User: The target is an NRPS-like enzyme from Aspergillus, possibly a single domain.

Target sequence: MEFTMVCYTMMERVLEQHAQEHPGAMAVLDGPQALTYGQLLARATCLADSLQLKDKVEAEEPVGILLNPGLGQVVAQVAVRLVGATCVPLEPNQPPKRIYELFRDVAIRRVIIEDLCTNRYEGFDLYPMEHLEPALFRHDGHLVTQKDCP

Starting minibinder: PFSKILAFLTKDGNYVYLRLVEDGDDVYLVQETQDKDGNIIEEKIKKVDDSDIRDLRVRFYQEFLDALLSPLEQ

Structure prediction before any mutation:
Amino acid sequence: MEFTMVCYTMMERVLEQHAQEHPGAMAVLDGPQALTYGQLLARATCLADSLQLKDKVEAEEPVGILLNPGLGQVVAQVAVRLVGATCVPLEPNQPPKRIYELFRDVAIRRVIIEDLCTNRYEGFDLYPMEHLEPALFRHDGHLVTQKDCP
Amino acid sequence: PFSKILAFLTKDGNYVYLRLVEDGDDVYLVQETQDKDGNIIEEKIKKVDDSDIRDLRVRFYQEFLDALLSPLEQ
């Protein structure tokens, strides 16, 4: 029995089950914005594939996450878990020198970063977070797309 | 300080909210389950130690993902 396959299958299986049974149901709510289970799995899988495009991510490899709080942070942390890596998130609104020091201290090679910031951090492999088109959500449990919003 | 509310919908139609609550210098991690009518049916509160405040981004999202991905919660 492969330990890594079992761990990976459990998390992916839970997300896949929710996405199959309730693809339009809210998985992550952040204010009026939401990601459905289908959106979360699709976006995280895409990012996980991107992380491994050039070369393999090693088991428990530290991956930097330099994103503002929000739905993208959830997508990024799921993606890092899917590839068997370890999340190392940092507040992006601090001096770049401080960020360099911390990431180099833990031997970061890969950093998930806001799309608009991709040219700020030399010396790392940068992976921009793709723009999310989140569903709009009302507290009563109904999802509203931007097209359906008055 | 970090301030965020994240939620998900369970298979039973309940909402699970995860948030950070500041009370003076103390920060608490609060997980609250509400039914469809907004009644609180479960609440878990944990004080965030000073050493954990620097890791708030990781801890908050890790707790949320652990709750969302738990087979027992689904």
């Amino acid at each position: 029995m492969e330990f890594t396959m079992v761990c990976y299958t459990m998390m992916e299986r839970v997300l896949e089950q929710h996405a199959q049974e309730h693809p339009g149901a809210m998985a992550v709510l952040d204010g009026p914005q939401a990601l459905t289970y289908g959106q979360l799995l699709a976006r995280a899988t895409c990012l996980a594939d991107s992380l491994q495009l050039k070369d393999k991510v090693e088991a428990e490899e530290p991956v930097g996450i330099l994103l503002n709080p929000g739905l993208g942070q959830v997508v990024a942390q799921v993606a890092v878990r899917l590839v068997g890596a370890t999340c190392v998130p940092l507040e992006p609104n601090q001096p770049p020198k401080r960020i360099y020091e911390l990431f180099r201290d833990v031997a970061i090679r890969r950093v998930i970063i806001e799309d608009l910031c991709t040219n700020r951090y030399e010396g790392f492999d940068l992976y921009p977070m793709e723009h999310l088109e989140p569903a709009l959500f009302r507290h009563d449990g109904h999802l509203v797309t931007q097209k359906d919003c008055p | 300080p970090f301030s965020k509310i994240l939620a998900f919908l369970t298979k039973d139609g309940n909402y699970v909210y995860l948030r950070l609550v500041e009370d003076g210098d103390d920060v608490y991690l609060v997980q609250e389950t509400q039914d469809k009518d907004g009644n609180i049916i479960e609440e878990k509160i944990k004080k965030v130690d000073d050493s954990d405040i620097r890791d708030l981004r990781v801890r908050f999202y890790q707790e949320f993902l652990d709750a969302l991905l738990s087979p027992l919660e689904q």

All structures and outcomes here are computed predictions, without experimental confirmation.

Binder I5 grazes target L29, D30 and G31, and binder Q62 grazes target Q77 and R81. Is predicted binding better after I5Y+Q62L, or not?

Reply: No, it is predicted to be much worse, with no reliable placement on the target. Such light original contacts do not explain the loss. The starting binder remains the parent sequence.

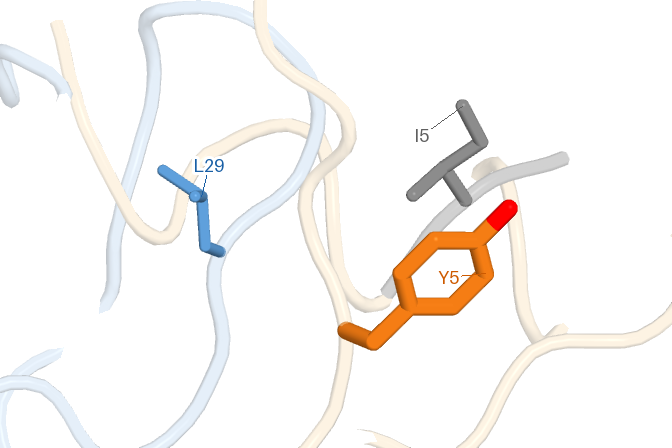
I5Y is overlaid on the parent pose near L29, with the old side chain gray, the new one orange and target residues blue. Here and below, any dashes link polar atoms that lie close in one sampled model; the discussion ignores those that don't recur across predictions.

User: Binder L6 rests on target D30, and binder F64 on target V28. What does L6M+F64H do to binding?

Reply: It greatly weakens predicted binding and is dropped. The pose is uncertain, but histidine may be too polar for the hydrophobic surface at target V28.

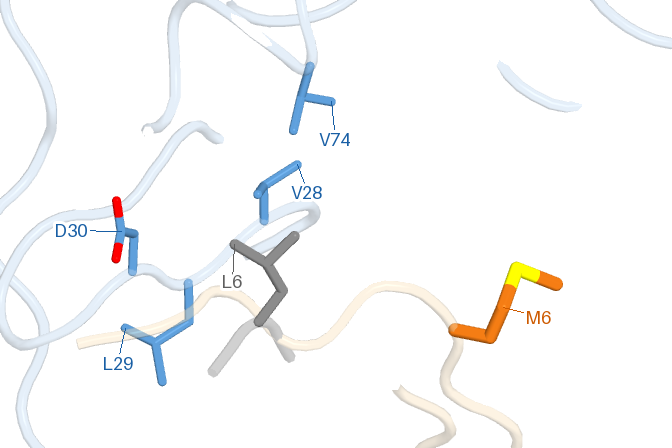
L6M is overlaid on the parent pose beside target V28, L29, D30 and V74.

User: Binder L6 meets target D30, while binder Y61 lies against target Q73, V74 and Q77 and hydrogen-bonds to the G70 backbone. Say whether L6A+Y61H hurts or helps binding.

Reply: It hurts predicted binding badly and is dropped. No dependable pose emerges. Both side chains shrink, perhaps leaving the interface underfilled.

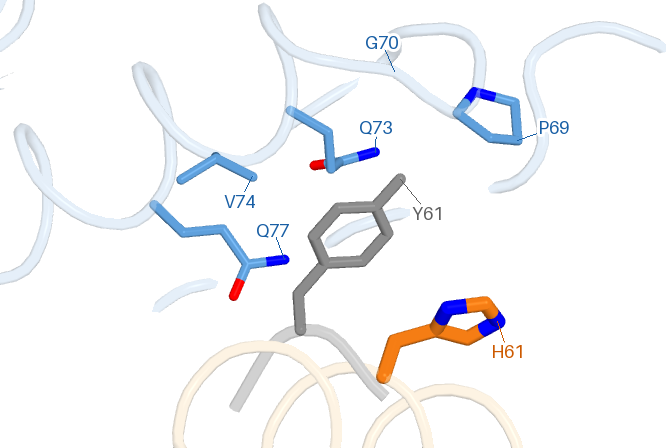
Y61H is overlaid on the parent pose among target P69, G70, Q73, V74 and Q77.

User: Binder Y15 contacts target M26 and hydrogen-bonds to the G141 backbone, while binder F64 covers target V28. Predict the outcome of Y15H+F64M on complex formation.

Reply: Complex formation is predicted to be strongly disfavoured, so the parent sequence stays. The placement is unreliable, and losing either large aromatic side chain could be responsible.

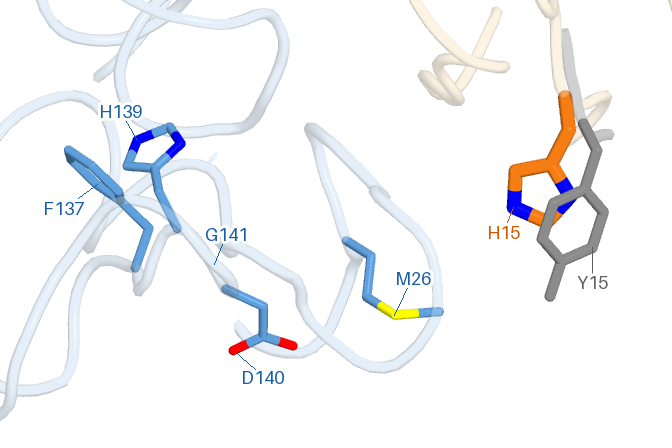
Y15H is shown with target M26, F137, H139 and G141.

User: Binder Q34 skims target H139, and binder F64 sits on target V28. Does Q34S+F64V give the target a stronger partner than the parent sequence?

Reply: No, a far weaker one is predicted, and it is discarded. No clear pose forms. Valine is hydrophobic but may lack the reach of phenylalanine.

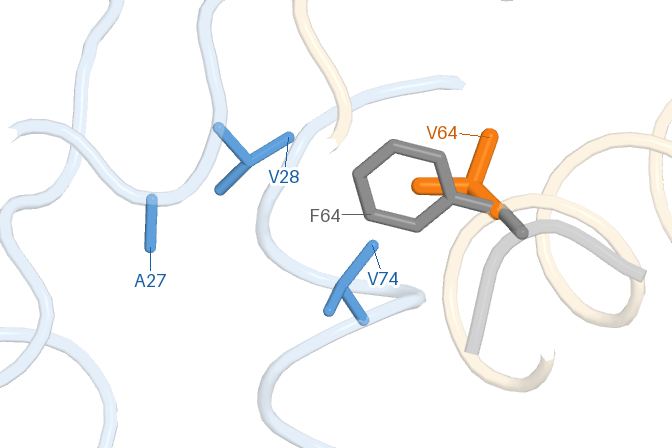
F64V is shown with target A27, V28 and V74.

User: In the binder's first strand, the L9 backbone hydrogen-bonds to target M26 and Y37. In its helix, D66 forms a salt bridge with target R81. Is binding better after L9E+D66E, or not?

Reply: Better, yes, by a large predicted margin, and this becomes the parent sequence. Binder E9 keeps those bonds, settles against target A25 and M26, and adds a hydrogen bond to the M26 backbone. Binder E66 only brushes target R81. Firmer anchoring of the strand may explain the gain, though neither substitution is isolated.

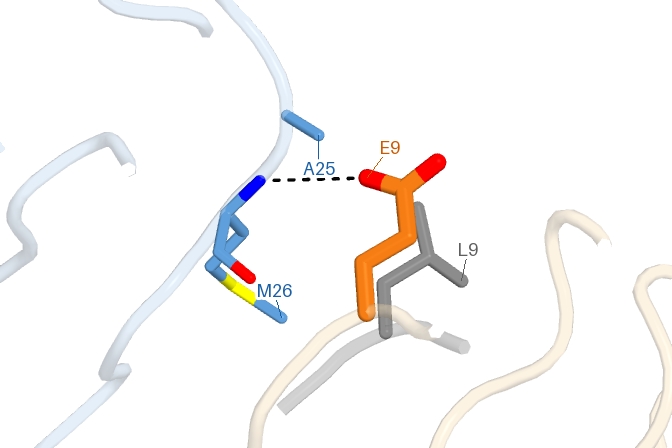
L9E is shown with target A25 and M26.

User: Binder Y17 has no consistent contact, and binder L68 leans on target Y37. What does Y17N+L68H do to binding?

Reply: It sharply weakens predicted binding and is dropped. The pose is unresolved. Histidine may suit the surface at target Y37 poorly, or asparagine may destabilize the binder's second strand.

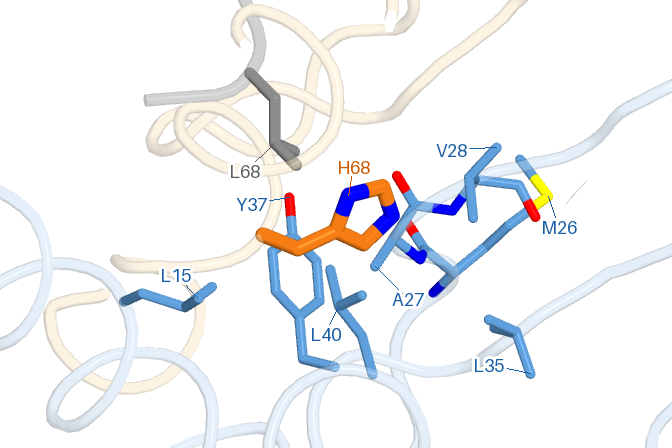
L68H is overlaid on the parent pose near target L15, A27, Y37 and L40.

User: Binder I5 grazes target L29 through G31, binder F8 rests on target A27, and binder E66 brushes target R81. Say whether I5K+F8I+E66Q hurts or helps.

Reply: Neither. Predicted binding is about the same, and the parent sequence stays. Binder K5 and I8 make only glancing contacts, and Q66 has no lasting one. The pose shifts, and gains such as binder L68 meeting target A27 may offset the losses.

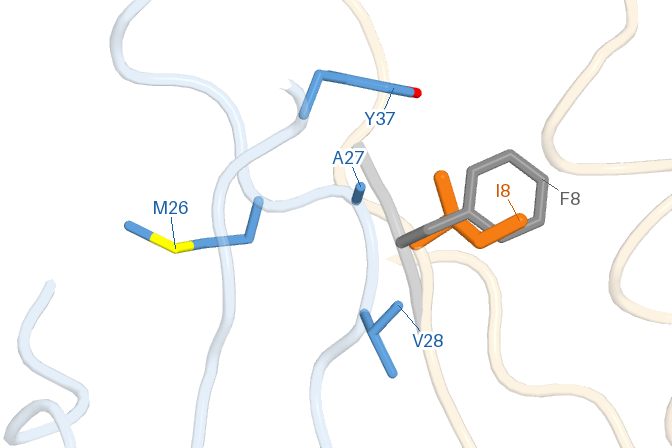
F8I is shown with target M26, A27, V28 and Y37.

User: Binder K4 forms a salt bridge with target D30, binder R54 lies near the like-charged target R98, and binder L72 has no stable contact. Predict the outcome of K4Q+R54N+L72I on complex formation.

Reply: It is predicted to be essentially unaffected, so the parent sequence stays. Binder Q4 meets target P69 and hydrogen-bonds to the G70 backbone. Binder N54 contacts target L90 and hydrogen-bonds to Q94 and the E91 backbone, while binder I72 skims target Q17 and H18. Relief of repulsion may balance the lost salt bridge.

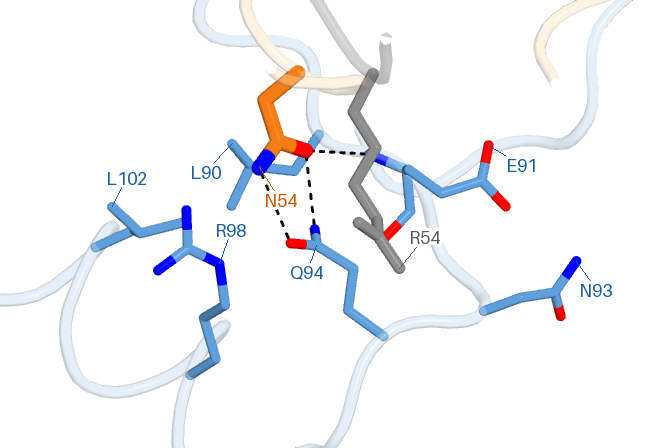
R54N is shown with target L90, E91, Q94 and R98.

User: Binder K4, R54 and L68 still sit by target D30, R98 and Y37, respectively. Does K4Q+R54N+L68M give the target a stronger partner?

Reply: Yes, a stronger one is predicted, and it becomes the parent sequence. Binder Q4 hydrogen-bonds to target D30 and touches P69, binder N54 repeats its new contacts, and binder M68 stays on target Y37. Comparison with the previous design suggests that flexible methionine fits better here, or that L72I cancels a benefit.

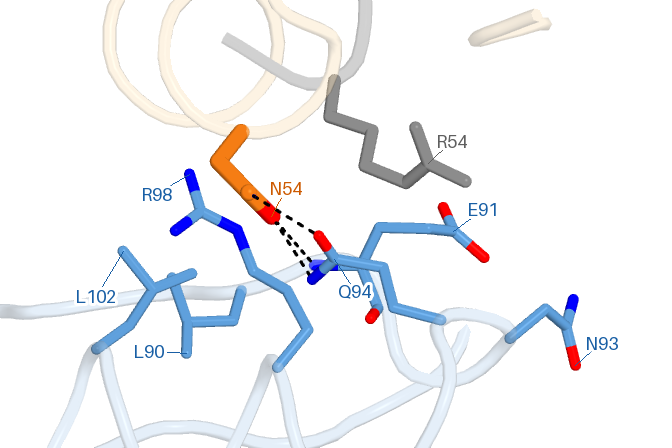
R54N is shown with target L90, E91, Q94, R98 and L102.

User: Binder A7 touches target L29 and pairs with its backbone. Binder V58 and L65 contact target P89 and R81, respectively. Is binding better after A7P+V58S+L65Y, or not?

Reply: No, it is predicted to be far worse, and the design is dropped. Its placement is uncertain. Proline lacks a backbone NH and probably disrupts strand pairing, though the helix substitutions may contribute.

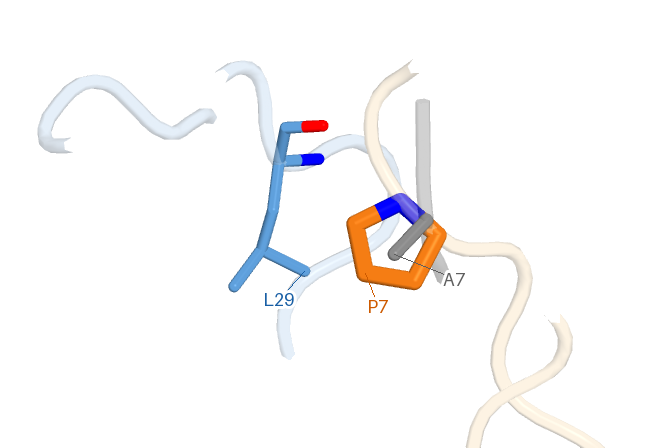
A7P is overlaid on the parent pose beside target L29.

User: Binder E9 hydrogen-bonds to target M26 and Y37. Binder R57 contacts target P89 and L90, bonds to the L67 backbone and forms a salt bridge with E91. What does E9L+R57W do to binding?

Reply: It weakens predicted binding and is not kept. Binder L9 touches target M26 without those hydrogen bonds. Binder W57 spreads over target N68, P69, Q73, E91 and P92, which apparently cannot repay the lost polar interactions.

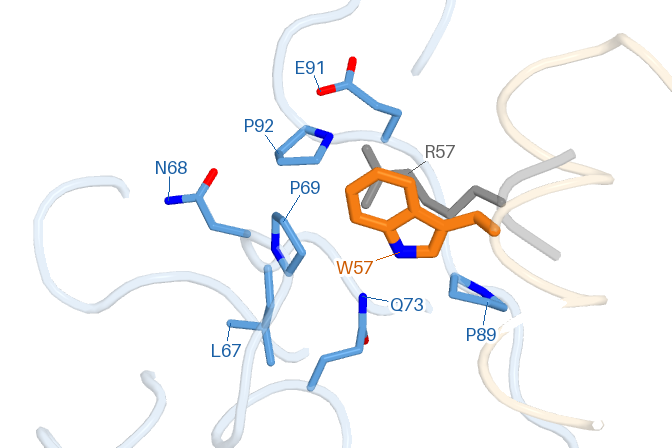
R57W is shown with target L67, P69, Q73, E91 and P92.

User: Binder L6 and F8 rest on target D30 and A27, respectively. Say whether L6V+F8Y hurts or helps.

Reply: It hurts predicted binding greatly and is dropped. Binder Y8 still meets target A27, but binder V6 only skims target V28 through D30. The shorter side chain may leave a gap, or the added hydroxyl may be costly to bury.

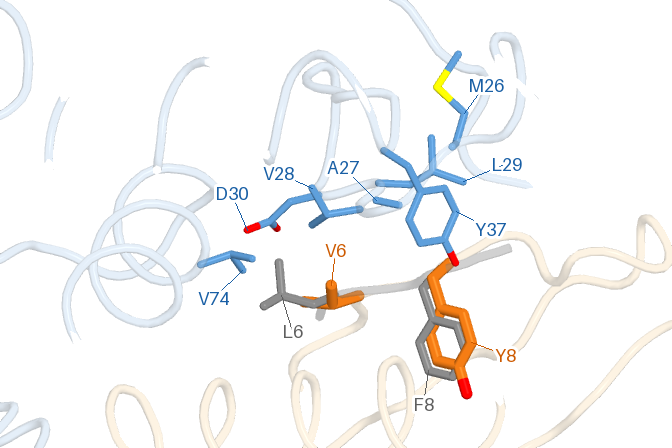
L6V+F8Y is shown with target A27, V28, L29, D30 and Y37.

User: Binder R57 bonds to target E91 and the L67 backbone, and binder E73 touches target M10. Predict the outcome of R57M+E73L on complex formation.

Reply: Complex formation is predicted to be favoured, and this becomes the parent sequence. Binder M57 rests on target E91 without the polar bonds, while binder L73 covers target M10 and V14. Leucine plausibly suits that hydrophobic helix face better than glutamate, though either substitution could supply the gain.

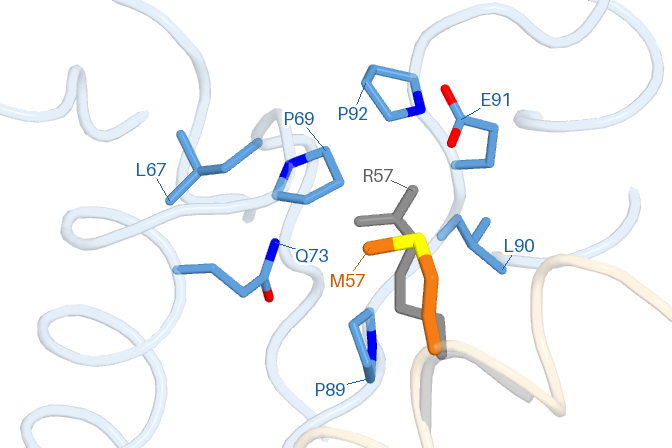
R57M is shown with target L67, P89, L90 and E91.

User: Binder E9 bonds to target M26 and Y37, binder M57 meets target E91, and binder Y61 contacts target P69, G70, Q73, V74 and Q77. Does E9W+M57R+Y61H make a stronger partner?

Reply: No, a much weaker one is predicted, and it is discarded. Binder W9 reaches target H22 but loses the side-chain bond to M26. Binder R57 meets target P69 without regaining its salt bridge, and binder H61 no longer reaches target V74 or Q77. These changes may all contribute.

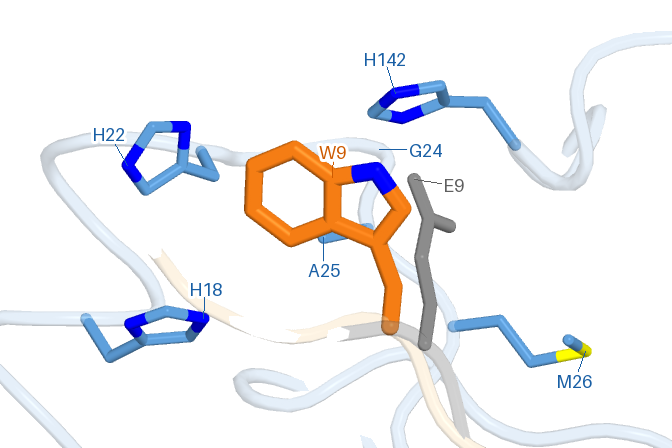
E9W is shown with target H18, H22, A25 and M26.

User: Binder F2 touches target P69, binder E9 lies against target A25 and M26, and binder L73 covers target M10 and V14. Is binding better after F2I+E9D+L73R, or not?

Reply: No, it is predicted to be much worse, so the parent sequence stays. Binder D9 keeps glutamate's contacts and adds a salt bridge to target R138, but binder I2 and R73 disengage. Lost hydrophobic contact seems the likelier cause.

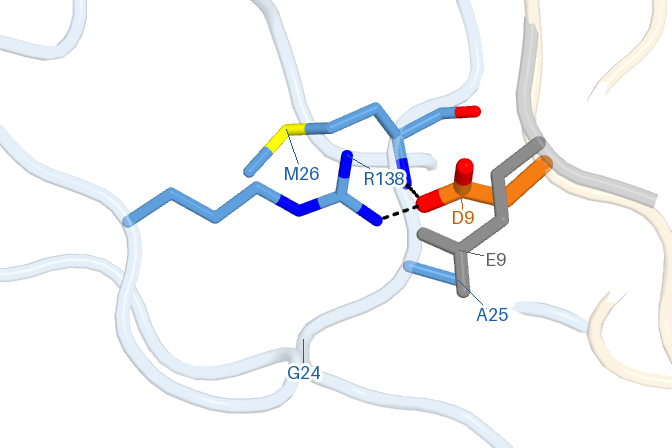
E9D is shown with target G24, A25, M26 and R138.

User: Binder S3 has no persistent contact, and binder A7 touches and pairs with target L29. What does S3N+A7G do to binding?

Reply: Nothing notable. Predicted binding holds steady, and the parent sequence stays. Binder N3 remains free, and binder G7 keeps the backbone bond to target L29, suggesting that the methyl group is dispensable.

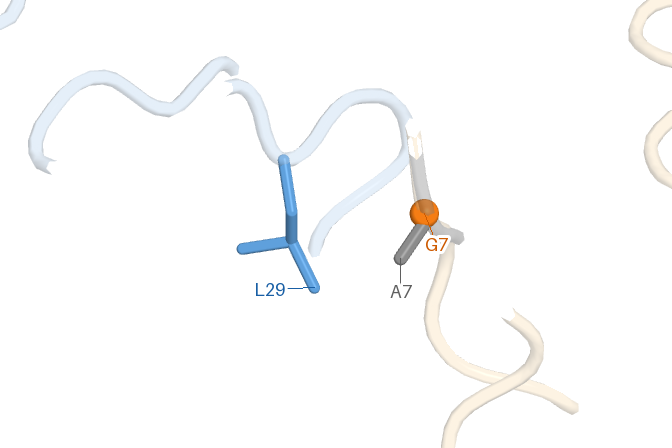
A7G is shown with target L29.

User: Binder E9 hydrogen-bonds to target M26 and Y37, while binder Y17 lacks a regular contact. Say whether E9L+Y17A hurts or helps.

Reply: It hurts predicted binding and is dropped. Binder L9 touches target M26 and F137 but loses the hydrogen bonds, which may loosen the strand. Binder A17 stays disengaged, though it could affect the fold.

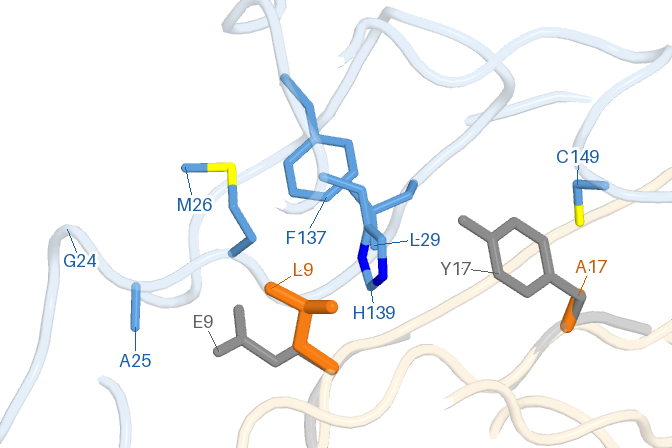
E9L+Y17A is shown with target A25, M26, L29, F137 and H139.

User: Binder E9 contacts target A25, M26 and Y37, and binder F64 sits against target V28 and V74. Predict the outcome of E9I+F64T on complex formation.

Reply: It is predicted to be strongly disfavoured, and the design is dropped. No trustworthy pose emerges. The isoleucine side chain cannot hydrogen-bond, and threonine probably underfills the space left by the ring.

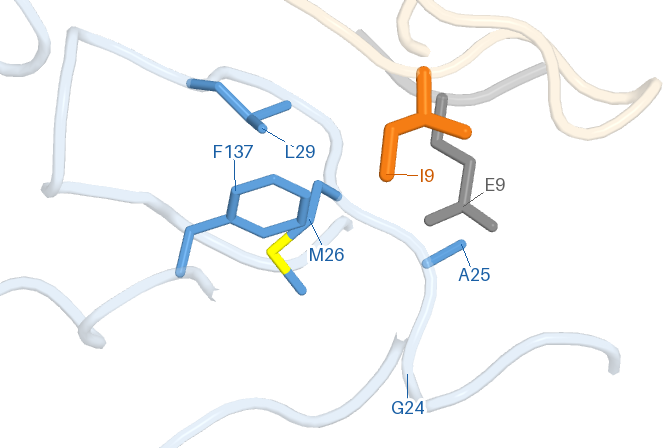
E9I is overlaid on the parent pose near target A25, M26, L29 and F137.

User: Which design is best overall, and what does this target want from a binder?

Reply: The best carries K4Q+L9E+R54N+R57M+D66E+L68M+E73L and is predicted to bind far better than the start, with a confidently modelled interface.

Final sequence: PFSQILAFETKDGNYVYLRLVEDGDDVYLVQETQDKDGNIIEEKIKKVDDSDINDLMVRFYQEFLEAMLSPLLQ

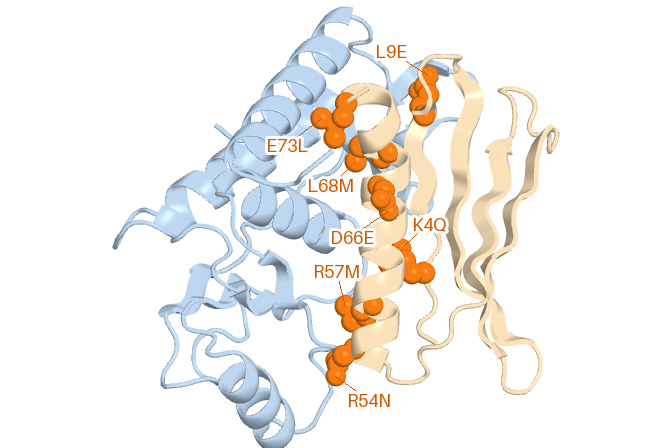
The final complex shows the target in pale blue, the binder in pale orange and side chains that differ from the start as orange spheres.

The predictions favour a binder strand whose positions 7 and 9 pair with the backbones of target L29 and M26. Alanine or glycine suits position 7, and glutamate at 9 adds a side-chain hydrogen bond. Nearby, they favour keeping binder L6 against target D30 and binder F2 against target P69.

Along the binder helix, they favour large aromatics: Y61 against target Q73, V74 and Q77, and F64 against target V28 and V74. Hydrophobic side chains extend this surface, with binder M68 on target Y37 and L40, binder L69 on target M11 and L15, and binder L73 on target M10 and V14. Neutral, polar binder N54 fits beside target Q94, and the salt bridges from binder positions 4, 57 and 66 appear dispensable.

The predictions disfavour designs with proline at binder position 7, hydrophobic residues at 9, smaller side chains at 6, 61 or 64, histidine at 68, or a charge at 73. Every design combines substitutions, so these individual preferences remain inferences.